# Reading a minibinder's interface with rubredoxin

Target, a bacterial rubredoxin: MASPEEMYQCQTVNCGYSYDPDRGDRKGKIKKGVKFKDLPEDWRCPVCGATVKSFRPLAGPGSVHAENTATSSSAKTETKGTENGMKKYICDICGYVYDPEVGDDAAGIAAGTSFDDLPEDWECPVCGAGKDDFSEV

Starting minibinder, 66 residues: SPRRREYRRLVRRYNFDLELYRMWRRQLEYRYYYMSPEEREQYRKRLYKARKLLEKLYRKIRALAQ

This is the structural model for those sequences.
Amino acid sequence: MASPEEMYQCQTVNCGYSYDPDRGDRKGKIKKGVKFKDLPEDWRCPVCGATVKSFRPLAGPGSVHAENTATSSSAKTETKGTENGMKKYICDICGYVYDPEVGDDAAGIAAGTSFDDLPEDWECPVCGAGKDDFSEV
Amino acid sequence: SPRRREYRRLVRRYNFDLELYRMWRRQLEYRYYYMSPEEREQYRKRLYKARKLLEKLYRKIRALAQ
Repeated sequence: MASPEEMYQCQTVNCGYSYDPDRGDRKGKIKKGVKFKDLPEDWRCPVCGATVKSFRPLAGPGSVHAENTATSSSAKTETKGTENGMKKYICDICGYVYDPEVGDDAAGIAAGTSFDDLPEDWECPVCGAGKDDFSEV
Repeated sequence: SPRRREYRRLVRRYNFDLELYRMWRRQLEYRYYYMSPEEREQYRKRLYKARKLLEKLYRKIRALAQ
């Protein structure tokens, strides 16, 4: 495998494909040894079809870690004030997170409703999966 | 009509889930040798669950078409 600085990950939601120069991309007719910067402008992610603009290196300047530390983590740290916080659950299929402090307004689920208290016929608002396909976060 | 709106909603959801299933299948195919055994199993379970969801949605769509 190539080093993390030479590998690039597609940032499209739910994609996660990583381009590895040591493997290339057979479907896109990219030979082994082609660095990400040398990919044709019309090359597309073989998983989701996104352009090269959706990719970030796994390490180094502009990497996925450098940008995510500034944005995602600090926005949600304030939820620690919830006493005996109800657990979040993630859809195993699509990645939707049920947050009890938010509920699910479209389904008539008020904020403060634990996952266990959701009706047994409740479905993920994104993909329609049942409760059996959720995992505790 | 309410029944027709629900039919269209379920068809859109089915098509979305089908694309998601195909995307996860491609991830398993293209990233397999970079995945830990635990990641591989997680993807297999996800694909299985997505297939069962597609079957459930298909049955609901068929029921509304009648």

The site consists mostly of loops. Binder helix 1 runs from target V126 and C127, past N14, C15 and V47, to the G16–S18 strand and D20. Helix 2 lies alongside, over target D92, I93 and C127–A129.

All structures and outcomes here are computed predictions rather than laboratory measurements. Each step mutates the best design so far and is compared with it.

## Around the target's I93 and C127 loops

Q: If D17L and L47I are made, would you expect a stronger or weaker binder?

A: Weaker, by prediction. Binder D17 rests against target C127, while binder L47 has no lasting contact. The variant cannot be placed reliably, so contacts do not explain the loss, and neither mutation can be singled out.

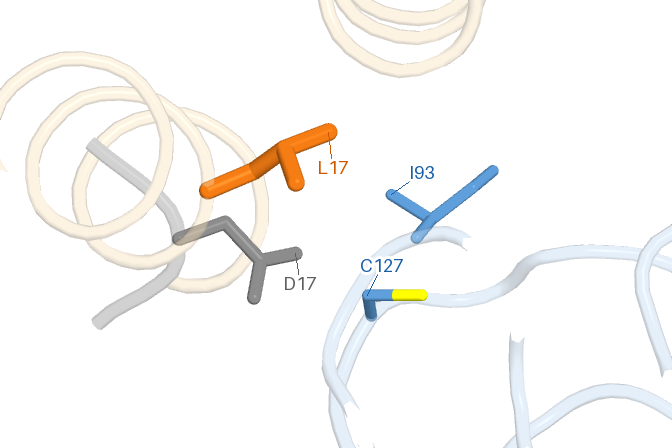
D17L near target I93 and C127, with the old side chain gray, the new one orange and target residues blue. Here and below, any dashes link polar atoms that lie close in one sampled model; the text goes by what most predictions agree on, which may be fewer bonds.

Q: What is the expected affinity change for L53I?

A: A decrease. Binder L53 nestles against target I93, C127, G128 and A129, and with isoleucine no dependable binding arrangement emerges. Isoleucine is the same size but branches nearer the backbone, which suggests that shape matters here.

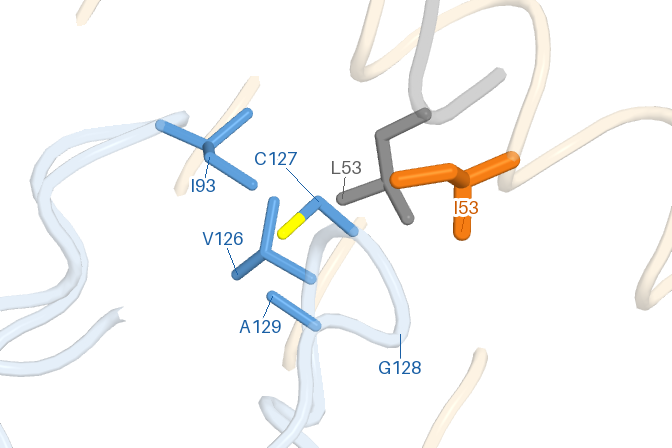
L53I beside target I93 and V126–A129.

## The central loops and neighboring strand

Q: How does W24Y with R31N look for binding?

A: Promising: predicted binding improves, and both mutations carry forward. Binder Y24 keeps tryptophan's hydrogen bond to the target I93 backbone, though not its contact with target N14. Binder N31 retains arginine's bond to the target G16 backbone, touches Y17, and bonds to both the backbone and side chain of S18. A short amide may suit this strand, but the mutations are not tested separately.

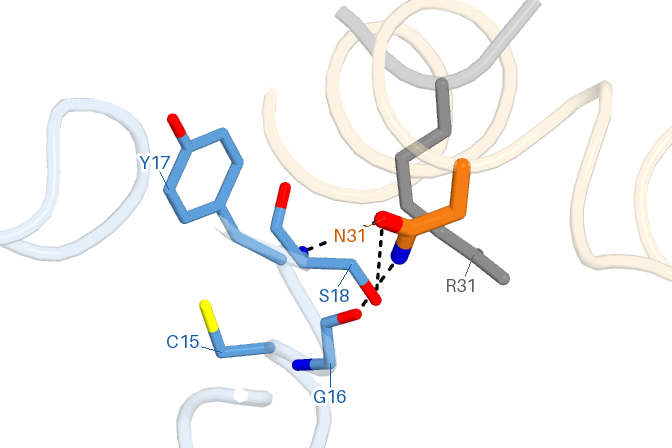
R31N alongside target C15, G16, Y17 and S18.

Q: Which label would you choose for L20G: beneficial, detrimental or neutral?

A: Strongly detrimental, as modelled. Binder L20 leans on target C94, and the glycine variant finds no convincing placement. Glycine probably leaves a gap in the nonpolar surface and may also loosen the helix.

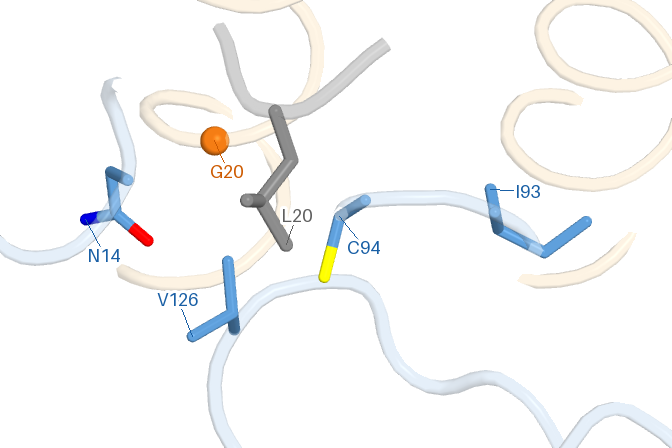
L20G among target N14, I93, C94 and V126.

Q: What happens to binding in the R46E variant?

A: It is predicted to fall sharply. Binder R46 only grazes target D92, yet the variant has no reliable bound position. Putting a negative charge near that aspartate plausibly causes repulsion.

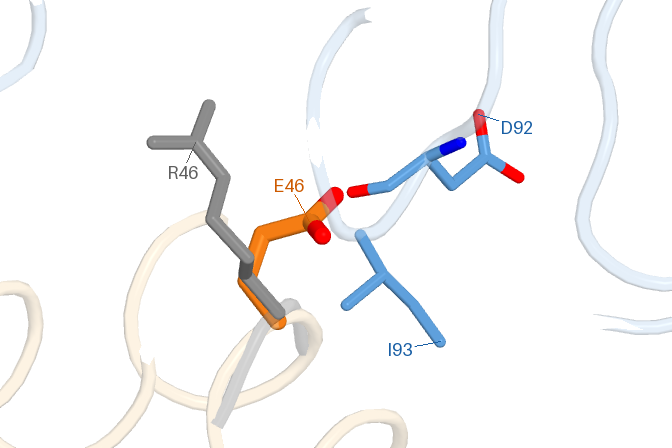
R46E near target D92 and I93, with the variant laid onto the earlier design's pose.

Q: Were the binder to carry Y24N, how would it fare against the best design so far?

A: Worse, the prediction says. Binder Y24 hydrogen bonds to the target I93 backbone, whereas N24 merely brushes that residue. Binder Q27 also loses its packing against target C15. Asparagine seems too short to make the bond that tyrosine and tryptophan both manage.

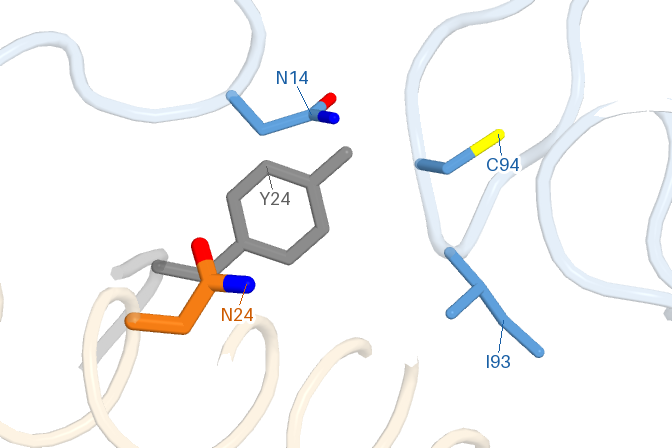
Y24N beside target N14, I93 and C94.

Q: If Q27M is made, would you expect a stronger or weaker binder?

A: Stronger, by prediction, and M27 is kept. Binder Q27 hydrogen bonds to the backbone of target N14 and C15. Methionine gives up those bonds and lies across target C15, G16, Y17 and V47. Binder M23 also reaches target C48, and binder Y43 bonds to the target C15 backbone. A flexible nonpolar chain appears to fit this patch better than an amide.

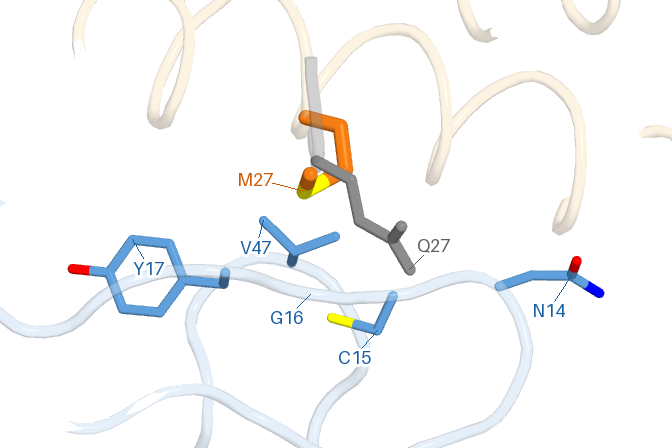
Q27M against target N14–Y17 and V47.

## Along the binding face of helix 1

Q: What is the expected affinity change for R13Y?

A: A large increase, and Y13 carries forward. Binder R13 contacts target C127 and G128 and bonds to the P125 backbone. Tyrosine drops that bond but extends the packing to target V126, while binder R9 gains a salt bridge to target E123. The flat ring probably suits this loop, and the new charge pair may help.

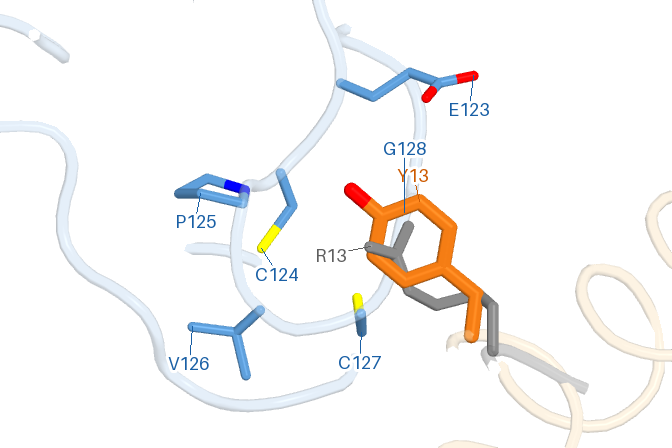
R13Y over the target loop from E123 to G128.

Q: How does Y13W with M23Y look for binding?

A: Very poor: predicted binding deteriorates greatly, and the binder shifts. Binder W13 trades target V126 for E123 and a bond to the P125 backbone. Binder M23 sits against target N14, V47 and C48, whereas Y23 meets target M7 instead. This step alone cannot apportion the loss.

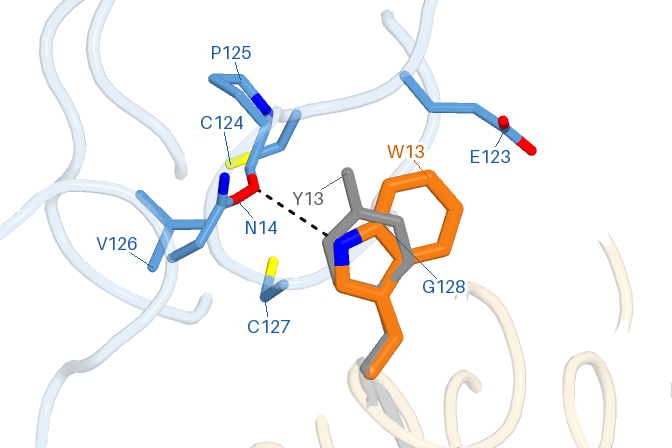
Y13W near target N14 and E123–G128, with the old binder laid onto the new pose.

Q: Is Y34H beneficial, detrimental or neutral?

A: Detrimental, as modelled. Histidine keeps tyrosine's contacts with target M1, M7 and S18 and its hydrogen bond to D20, but no longer touches target R23. Binder Y30 also loses its backbone hydrogen bond with that arginine. The smaller ring may cover this edge less fully.

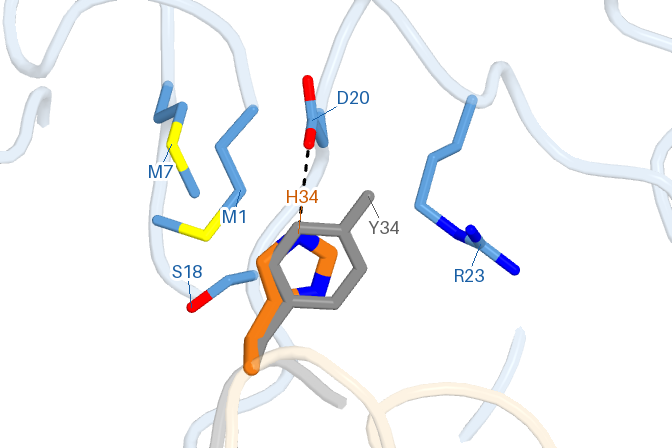
Y34H among target M1, M7, S18, D20 and R23.

Q: What happens to binding with M23Y and Y30E together?

A: It is expected to drop steeply. Binder M23 contacts target N14, V47 and C48, and binder Y30 rests on target Y17, K27 and P46. In the variant the binder moves, and neither replacement holds a lasting contact. Either mutation, or both, could be responsible.

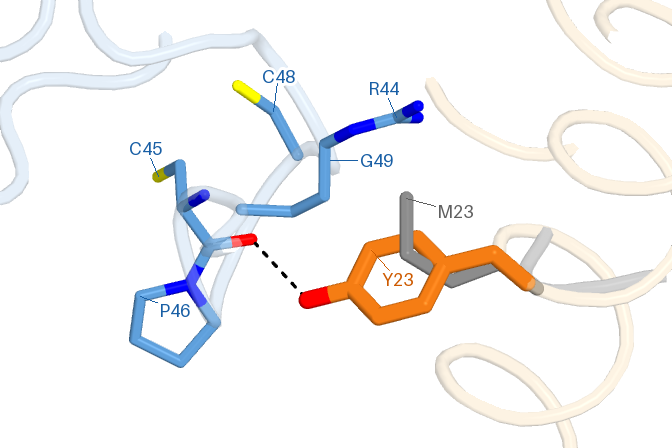
M23Y near target R44, C45, P46, C48 and G49, with the old binder laid onto the new pose.

Q: Were the binder to carry M23Y alone, how would it fare?

A: Far worse, by prediction. Tyrosine keeps target N14 but exchanges V47 and C48 for C15 and G16. Binder R26 likewise leaves the target V47 backbone for that of N14 and C15. The rigid ring apparently cannot settle where methionine does. M23Y may therefore explain both paired losses, leaving the separate effects of Y13W and Y30E unknown.

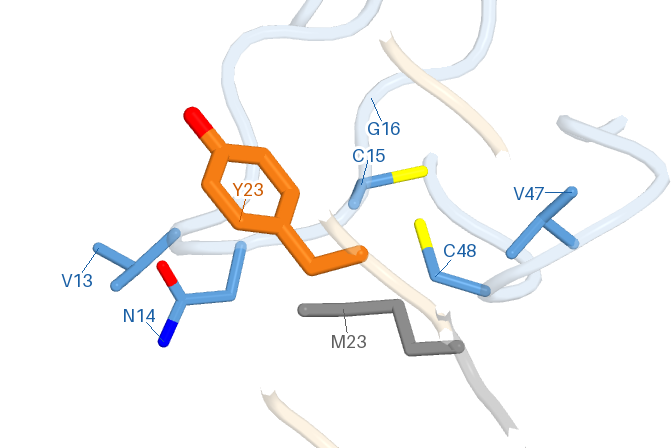
M23Y beside target V13–G16, V47 and C48.

## Helix 2 and the adjoining tyrosines

Q: If K49F and L53V are made, would you expect a stronger or weaker binder?

A: Much weaker, as computed. Binder K49 forms salt bridges with target D92 and D133, and binder L53 spans target I93 and C127–A129. The variant has no trustworthy placement. Phenylalanine cannot pair with acids and valine has less reach, so both may contribute.

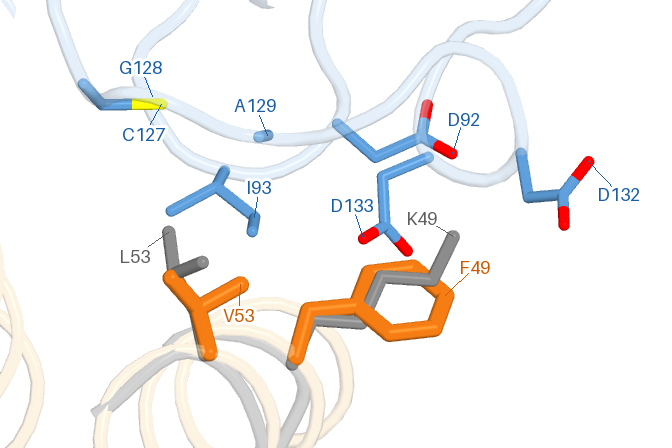
K49F and L53V near target D92, I93, C127–A129 and D133, with the variant laid onto the earlier design's pose.

Q: What is the expected affinity change for A50M?

A: A large decrease. Binder A50 skims target I93, and methionine makes fuller contact. However, binder K49 loses packing against target D92, binder L53 loses target C127, and binder Y43 loses its bond to the target N14 backbone. The added bulk probably props helix 2 away from the surface.

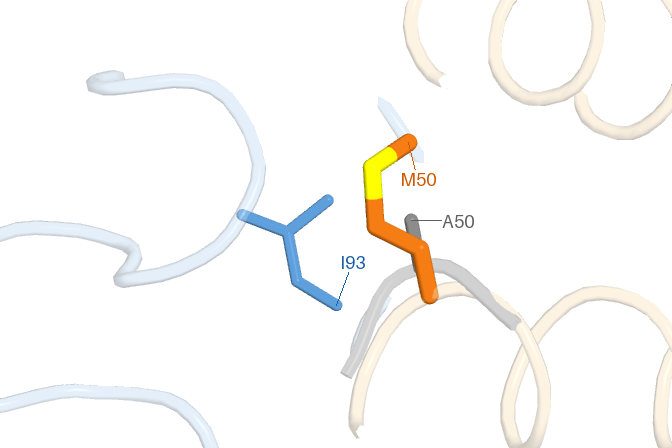
A50M next to target I93.

Q: How does Y24F with Y30M look for binding?

A: Very poor, with predicted binding far lower. Binder F24 touches target I93 but lacks the hydroxyl that bonds to its backbone, and contact with target N14 disappears. Binder M30 only grazes target R23, giving up tyrosine's hold on Y17, K27 and P46. The two effects cannot be separated.

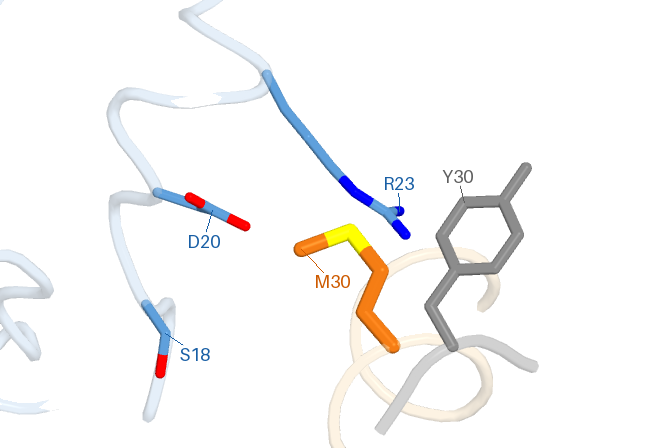
Y30M near target S18, D20 and R23, with the old binder laid onto the new pose.

Q: Which label fits K60R: beneficial, detrimental or neutral?

A: Neutral, by prediction, so K60 stays. Lysine scarcely reaches target E123, while arginine forms a salt bridge with it. That bridge may add little because binder R9 already pairs with the same glutamate.

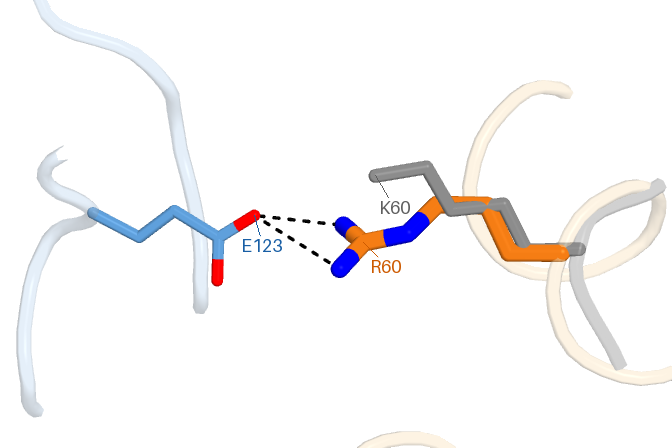
K60R beside target E123.

## The whole interface

The best design overall carries R13Y, W24Y, Q27M and R31N. Its interface is confidently modelled, and it is predicted to bind far better than the start.

Its sequence: SPRRREYRRLVRYYNFDLELYRMYRRMLEYNYYYMSPEEREQYRKRLYKARKLLEKLYRKIRALAQ

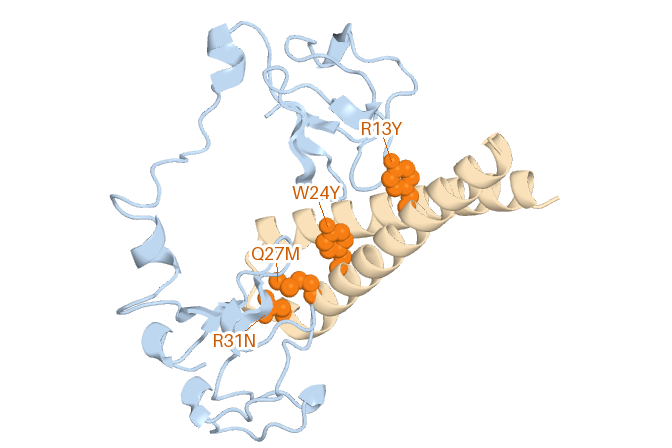
The final complex, with the target pale blue, the binder pale orange and side chains that differ from the start as orange spheres.

On binder helix 1, the predictions favor Y13 over the target's V126–G128 loop and a nonpolar center of L20, M23 and M27 against target I93, C94, C15 and V47. Around these, they favor side chains that both pack and hydrogen bond: binder Y24 at target I93, and binder Y34 at target D20. Binder Y30 and N31 also suit the region around target Y17, though that evidence comes from paired mutations.

On helix 2, they favor leucine at 53, a small residue at 50, and positive charge at 46 and probably 49, near target D92 and D133. They argue against glycine at 20, tyrosine at 23, shorter side chains at 24 or 34, an acid at 46, bulk at 50 and branching near the backbone at 53.